Q: What is the target, and where is the site?

A: It is the bleomycin resistance protein from Actinomycetes. The site spans short helical stretches, strands and loops, mixing hydrophobic side chains with charged ones. The binder is a nanobody. All structures and binding outcomes here are computed rather than measured.

Q: These are the sequences, each numbered sequentially rather than by an antibody scheme.

Target: MILGVDHVGLATAEPARAGEQLAALGMVRTDHGRADAYGVACEFWNLPGDRAGTAVELVSPTRAGSAVDGRLAGQGPGLYHLALAVDDLAGETARLRRSGFLALDAEPCRGARPGMSVAFLYLPEPAELLVELVHYAPPAPSR

Starting nanobody: QVQLQESGGGLVQPGGSLRLSCAASGTDLKKNLVGWYRQAPGKERELVASIFKVLMTNYAESVEGRFTISRDNVKNTLYLQMNSLKPEDTAMYYCRDETKDSWGQGTQVTVSS

Co-folded model of the target and the binder:
Amino acid sequence: MILGVDHVGLATAEPARAGEQLAALGMVRTDHGRADAYGVACEFWNLPGDRAGTAVELVSPTRAGSAVDGRLAGQGPGLYHLALAVDDLAGETARLRRSGFLALDAEPCRGARPGMSVAFLYLPEPAELLVELVHYAPPAPSR
Amino acid sequence: QVQLQESGGGLVQPGGSLRLSCAASGTDLKKNLVGWYRQAPGKERELVASIFKVLMTNYAESVEGRFTISRDNVKNTLYLQMNSLKPEDTAMYYCRDETKDSWGQGTQVTVSS
Repeated sequence: MILGVDHVGLATAEPARAGEQLAALGMVRTDHGRADAYGVACEFWNLPGDRAGTAVELVSPTRAGSAVDGRLAGQGPGLYHLALAVDDLAGETARLRRSGFLALDAEPCRGARPGMSVAFLYLPEPAELLVELVHYAPPAPSR
Repeated sequence: QVQLQESGGGLVQPGGSLRLSCAASGTDLKKNLVGWYRQAPGKERELVASIFKVLMTNYAESVEGRFTISRDNVKNTLYLQMNSLKPEDTAMYYCRDETKDSWGQGTQVTVSS
């Protein structure tokens, strides 16, 4: 089942500058990593009083042909995806496919955080929203 | 009706390059989840690369950094640029429109020493 909102993703070619803007909103970087299957670097930003809460994720290319190249070239930087935490990645992917959502990954991929597995779905018209399902392997490492 | 026609396969030496093309009709590749699959003899088809609108591209780990998927929206044609080819890239390569659940007939790529 869907457990909650894990993060909101922003695609950007300039994560350092975007991070300064998030810092101006009062956020701090709480985590970072790479999602190599997608060719991206990821930074997770939270409000200091809500470090375990919903993050803003900055997603930037690490190589040519990254997953976000088309978005950046075609629409520029900005809000990219909504990430939802789930307790069963394969089960929720299958359930949502039966509801008419388009699965964009052939197999689950490793995300940018320790123990994080992800799968992307697209909600067609009228929402037209890119959704990322995320699962963290139990027990979660101390943060 | 959807038709997908692959071309550009052939015989190439290790380290060489090929560019596959997939001309599409009856579908709009820029709106759909489209990609390249490959099947070596005795193996299941596997995803090589996919592209969805301007939102997302994906690559199999085995081809990452060597292959590039792209799309010409004017010609409604999907491409796979394959560089640094290895014998293990030998397979029949198929264009697929996942949104329409349609396959091309395939084009053979053979990488031999």

Each candidate makes substitutions in the best design so far and is compared with it. What happens with Leu33 to Val, in CDR1?

A: It is predicted to bind worse. The binder's Leu33 rests against the target's Leu102 and Leu104, and with valine no reliable binding arrangement emerges. The shorter side chain, branched near the backbone, may fit this hydrophobic patch poorly. Leucine stays.

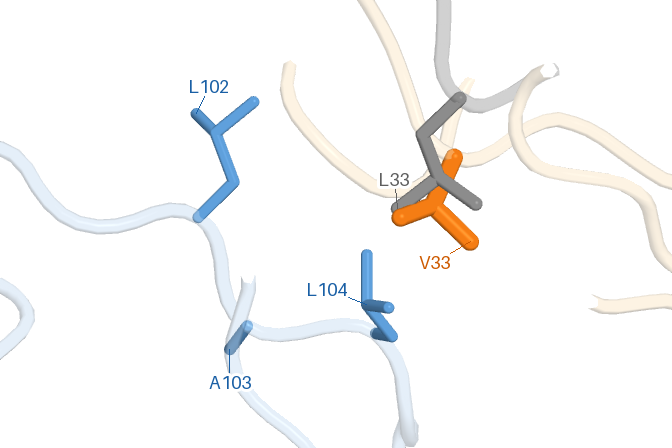
Leu33 to Val near the target's Leu102 and Leu104, with the old side chain gray, the new one orange and target residues blue. Here and below, any dashes link polar atoms that lie close in one sampled model; the text goes by what most predictions agree on, which may be fewer bonds.

Q: What about Ser50 to Ile in CDR2, with Thr99 to Val in CDR3?

A: The pair underperforms in silico and is dropped. Ser50 only grazes the target's Leu104, and Thr99 its Leu102. Replacing hydroxyl-bearing residues with hydrophobic ones might seem to suit those leucines, but the complex becomes uncertain, and neither substitution can be singled out.

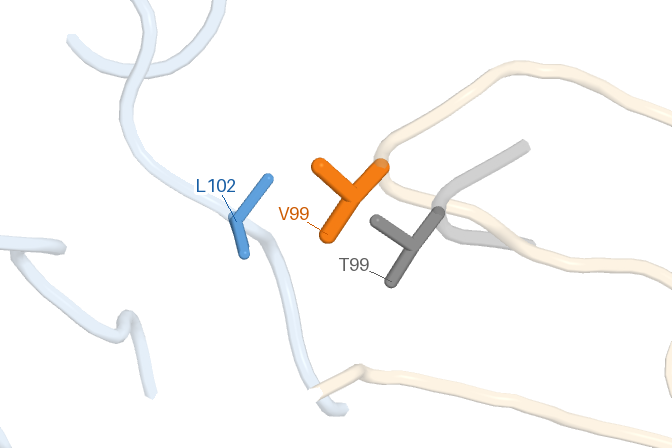
Thr99 to Val beside the target's Leu102.

Q: And Phe52 to Tyr with Tyr59 to Arg, both in CDR2?

A: Together they are predicted to weaken binding. Phe52 lies against the target's Leu102, Leu104 and Tyr122, while Tyr59 touches its Gly65. The candidate adds a hydroxyl at one position and a charge at the other, and has no dependable placement to show which matters. Neither is kept.

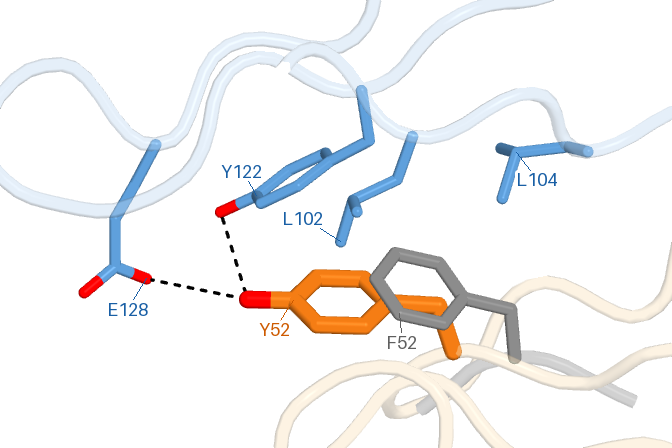
Phe52 to Tyr with the target's Leu102, Leu104, Tyr122 and Glu128.

Q: How do Lys53 to Leu and Val54 to Tyr fare in that loop?

A: This candidate is predicted to bind worse and is set aside. Lys53 hydrogen-bonds to the target's Tyr122 and forms a salt bridge with its Glu128, which leucine cannot do. Val54 sits against the target's Gly70, Arg71 and Gln75, where tyrosine may be too bulky. Either could contribute, since the new complex is too uncertain to read.

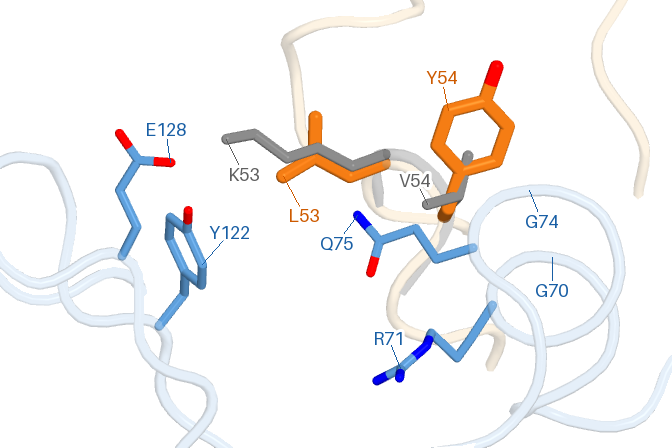
Lys53 to Leu and Val54 to Tyr near the target's Gly70, Arg71, Gln75, Tyr122 and Glu128.

Q: What about Met56 to Phe with Asn58 to Tyr, also in CDR2?

A: Predicted binding is about the same, so neither is adopted. Phe56 keeps methionine's contacts with the target's Tyr38, Leu104 and Phe120 and reaches Leu130. Tyr58 still touches the target's Tyr38 and adds Asp105, but loses asparagine's hydrogen bond to the Leu104 backbone. The binder's Thr57 also loses its bond to the target's Ser66 backbone. Gains and losses may cancel.

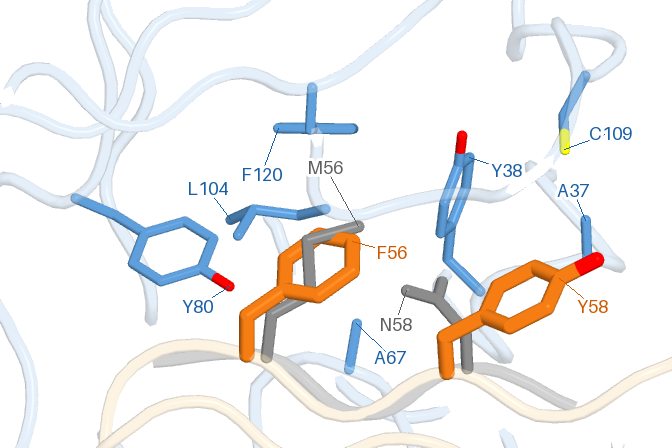
Met56 to Phe and Asn58 to Tyr with the target's Tyr38, Leu104 and Phe120.

Q: What does Leu33 to Ile do?

A: It underperforms in silico, leaving no trustworthy placement against the target's Leu102 and Leu104. Isoleucine matches leucine in size but branches near the backbone, as valine does. That suggests shape matters here as well as hydrophobicity, and Leu33 remains.

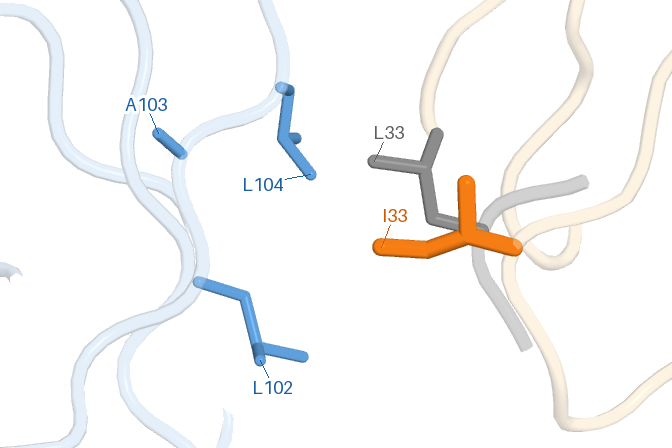
Leu33 to Ile beside the target's Leu102, Ala103 and Leu104.

Q: And Phe52 to Leu?

A: It performs about equally in silico and is not kept. Leucine holds on to the target's Leu104 and Tyr122 but loses Leu102. Nearby contacts shift: the binder's Met56 gains the target's Ala67 and Leu130, Val54 leaves Gly70, and Asn58 trades Tyr38 and the Leu104 backbone for a hydrogen bond to Asp105. An aromatic ring appears dispensable at 52.

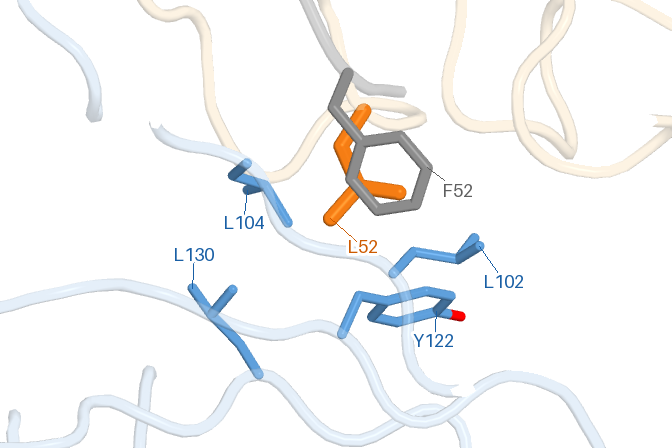
Phe52 to Leu with the target's Leu102, Leu104, Tyr122 and Leu130.

Q: How does Ser50 to Arg fare?

A: Binding is predicted to weaken, so serine stays. Its slight contact with the target's Leu104 gives way to an unresolved complex. Since the candidate carrying isoleucine here also fares worse, room may be limited, although that one has a second substitution.

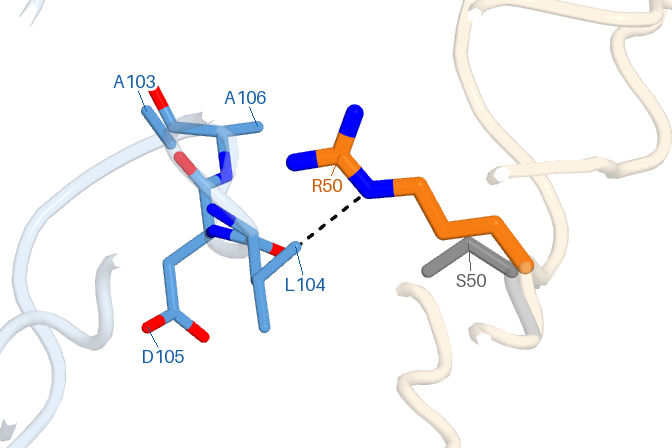
Ser50 to Arg near the target's Leu104, Asp105 and Ala106.

Q: What about Leu55 to Asn, in CDR2?

A: The candidate is predicted to bind worse, with no convincing arrangement on the target. Leu55 leans on the target's Tyr122, and its backbone hydrogen-bonds to Tyr80. Asparagine offers the same backbone groups, so the likelier cost is a polar amide replacing hydrophobic contact with the ring. Leucine is retained.

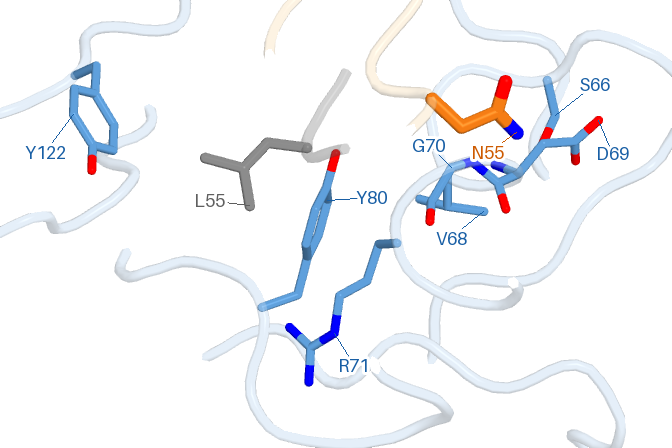
Leu55 to Asn, laid onto the earlier design's pose, near the target's Arg71, Tyr80 and Tyr122.

Q: And Met56 to Phe by itself?

A: Little change in binding is predicted, and methionine stays. Both side chains contact the target's Tyr38, Leu104 and Phe120. The binder's Asn58 switches its hydrogen bond from the target's Leu104 backbone to Asp105, and Thr57 loses its backbone bond with the target's Ala67. A ring seems to fit here without adding anything.

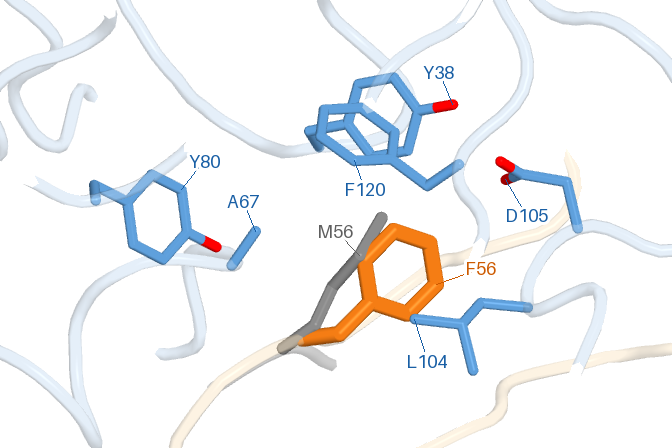
Met56 to Phe among the target's Tyr38, Leu104, Asp105 and Phe120.

Q: What happens with Asn58 to Lys?

A: It outperforms the starting design in silico. Lysine gives up asparagine's contact with the target's Tyr38 and its bond to the Leu104 backbone, forming a salt bridge with Asp105 instead. The binder's Thr57 loses its bond to the target's Ser66 backbone. The longer reach, the charge pairing or both may outweigh those losses. This becomes the best design so far.

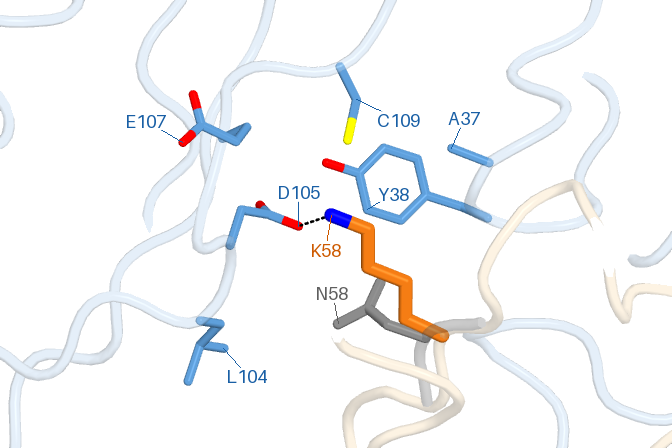
Asn58 to Lys with the target's Tyr38, Leu104, Asp105 and Glu107.

Q: With Lys58 in place, what does Phe52 to Tyr do alone?

A: It is predicted to bind far worse and is discarded. Phenylalanine's contacts with the target's Leu102, Leu104 and Tyr122 give way to no credible complex. Only a hydroxyl is added, which may be crowded or buried without a partner. Leucine being tolerated here fits either reading.

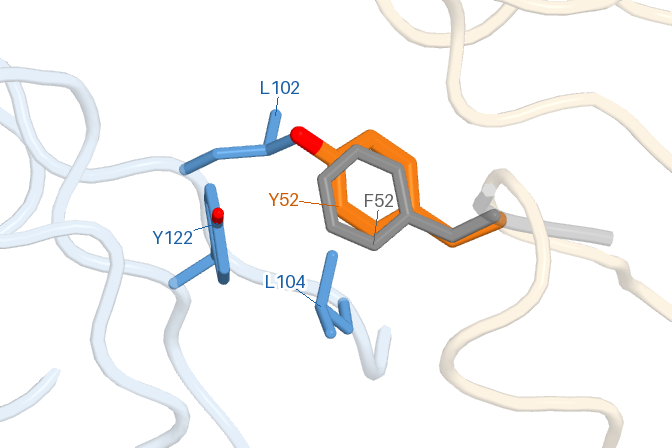
Phe52 to Tyr beside the target's Leu102, Leu104 and Tyr122.

Q: How about Met56 to His?

A: This is predicted to strengthen binding and is carried forward. Histidine keeps the target's Tyr38, Leu104 and Phe120, loses the Leu130 contact methionine has in this background, and hydrogen-bonds to Asp105. Phenylalanine cannot make that bond, which may explain why only this ring helps.

Elsewhere, the binder's Thr57 settles against the target's Ala67, while Lys58 and Tyr59 bond to the backbones of the target's Glu107 and Gly65, respectively. The binder's Leu55 loses its bond to Tyr80, and its Glu64 loses the salt bridge with Arg63.

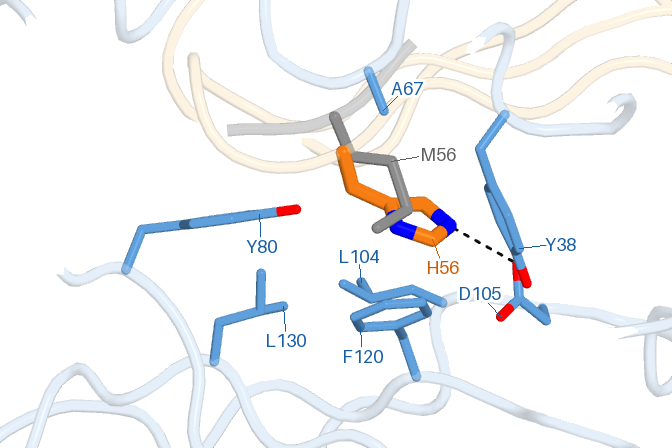
Met56 to His with the target's Tyr38, Leu104, Asp105, Phe120 and Leu130.

Q: And Val54 to Asp together with Thr57 to Ile, in CDR2?

A: The pair is predicted to bind better, and both enter the best design so far. Asp54 retains valine's contact with the target's Gly70 and its backbone hydrogen bond with Arg71, but no longer nestles against that arginine and shows no salt bridge. Ile57 extends threonine's contact with the target's Ala67 to Ser66. That broader contact might help, but the credit cannot be divided.

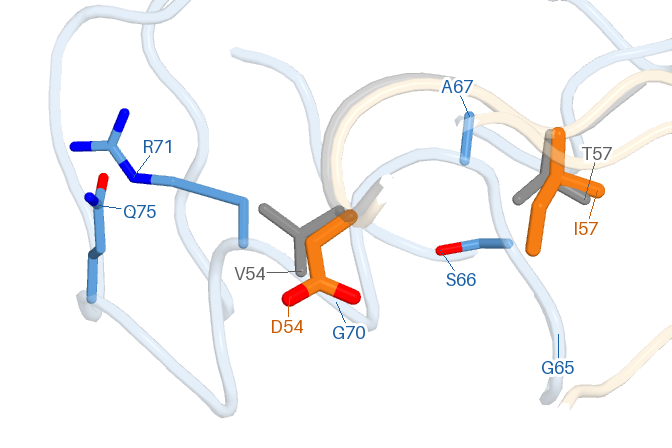
Val54 to Asp and Thr57 to Ile near the target's Ser66, Ala67, Gly70 and Arg71.

Q: What does Lys58 to Met do?

A: It outperforms the best design so far in silico and replaces it. By now lysine lies along the target's Tyr38, Asp105 and Cys109. Methionine keeps those contacts while losing the Asp105 salt bridge and the bond to the Glu107 backbone, and the binder's framework Leu47 regains contact with the target's Ala106. With His56 also bonding to Asp105, a long side chain may be enough here, without the cost of partly burying a charge.

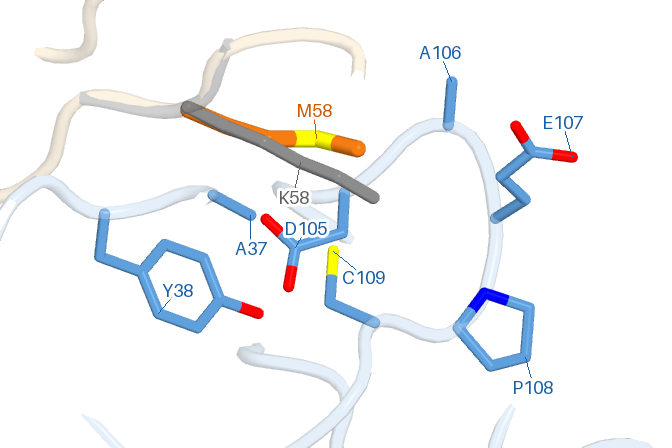
Lys58 to Met with the target's Tyr38, Asp105, Glu107 and Cys109.

Q: And Met58 to Trp?

A: The two are predicted to bind about equally, so methionine stays. Tryptophan touches the target's Tyr38, Asp105 and Cys109 too, and adds Ala106. There appears to be room for the extra bulk, but no reward.

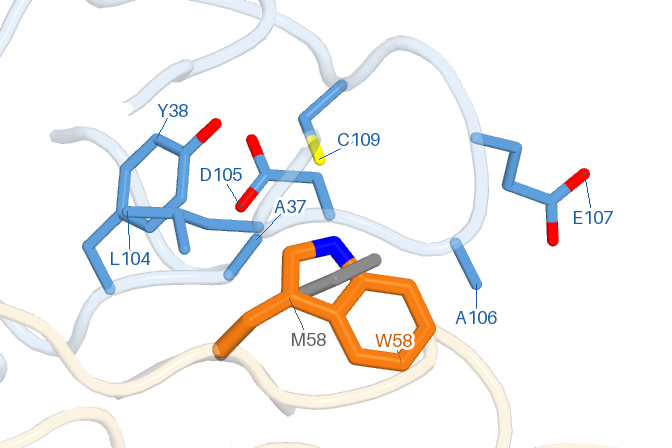
Met58 to Trp with the target's Tyr38, Asp105, Ala106 and Cys109.

Q: Which design is best overall?

A: The one carrying Asp54, His56, Ile57 and Met58, all in CDR2. It is predicted to bind far better than the starting nanobody, with a confidently modelled interface.

Final nanobody: QVQLQESGGGLVQPGGSLRLSCAASGTDLKKNLVGWYRQAPGKERELVASIFKDLHIMYAESVEGRFTISRDNVKNTLYLQMNSLKPEDTAMYYCRDETKDSWGQGTQVTVSS

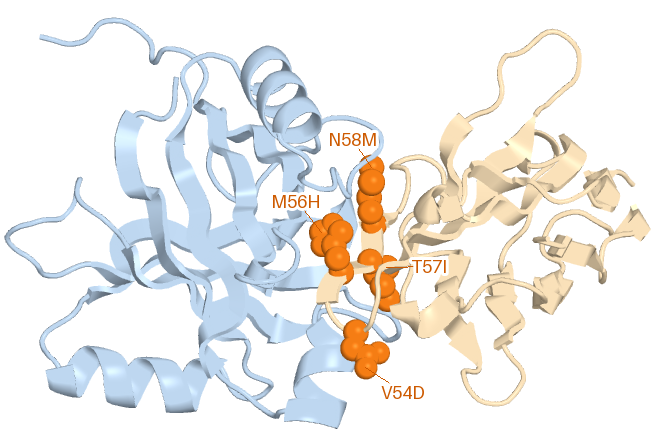
The whole final complex, with the target pale blue, the binder pale orange and side chains that differ from the start as orange spheres.

Q: What does this target want from a binder?

A: The predictions favor hydrophobic side chains of the proper shape against the target's Leu102, Leu104 and Tyr122: leucine at binder positions 33 and 55, and phenylalanine or leucine at 52. At 56 they favor histidine, which fits among the target's Tyr38, Leu104 and Phe120 while hydrogen-bonding to Asp105. At 58 they favor a long, uncharged side chain along the target's Tyr38 and Cys109, with methionine sufficient. Asp54 and Ile57, facing the target's stretch from Ser66 to Arg71, are supported only as a pair.

The binder's Lys53 bonds to the target's Tyr122, and its Tyr59 to the Ala37 and Gly65 backbones, though neither is changed alone. The framework adds contacts, including Leu47 against the target's Ala106 and a salt bridge from Glu61 to its Arg110.

The predictions argue against valine or isoleucine at 33, arginine and possibly other bulky residues at 50, asparagine at 55 and, most strongly, tyrosine at 52.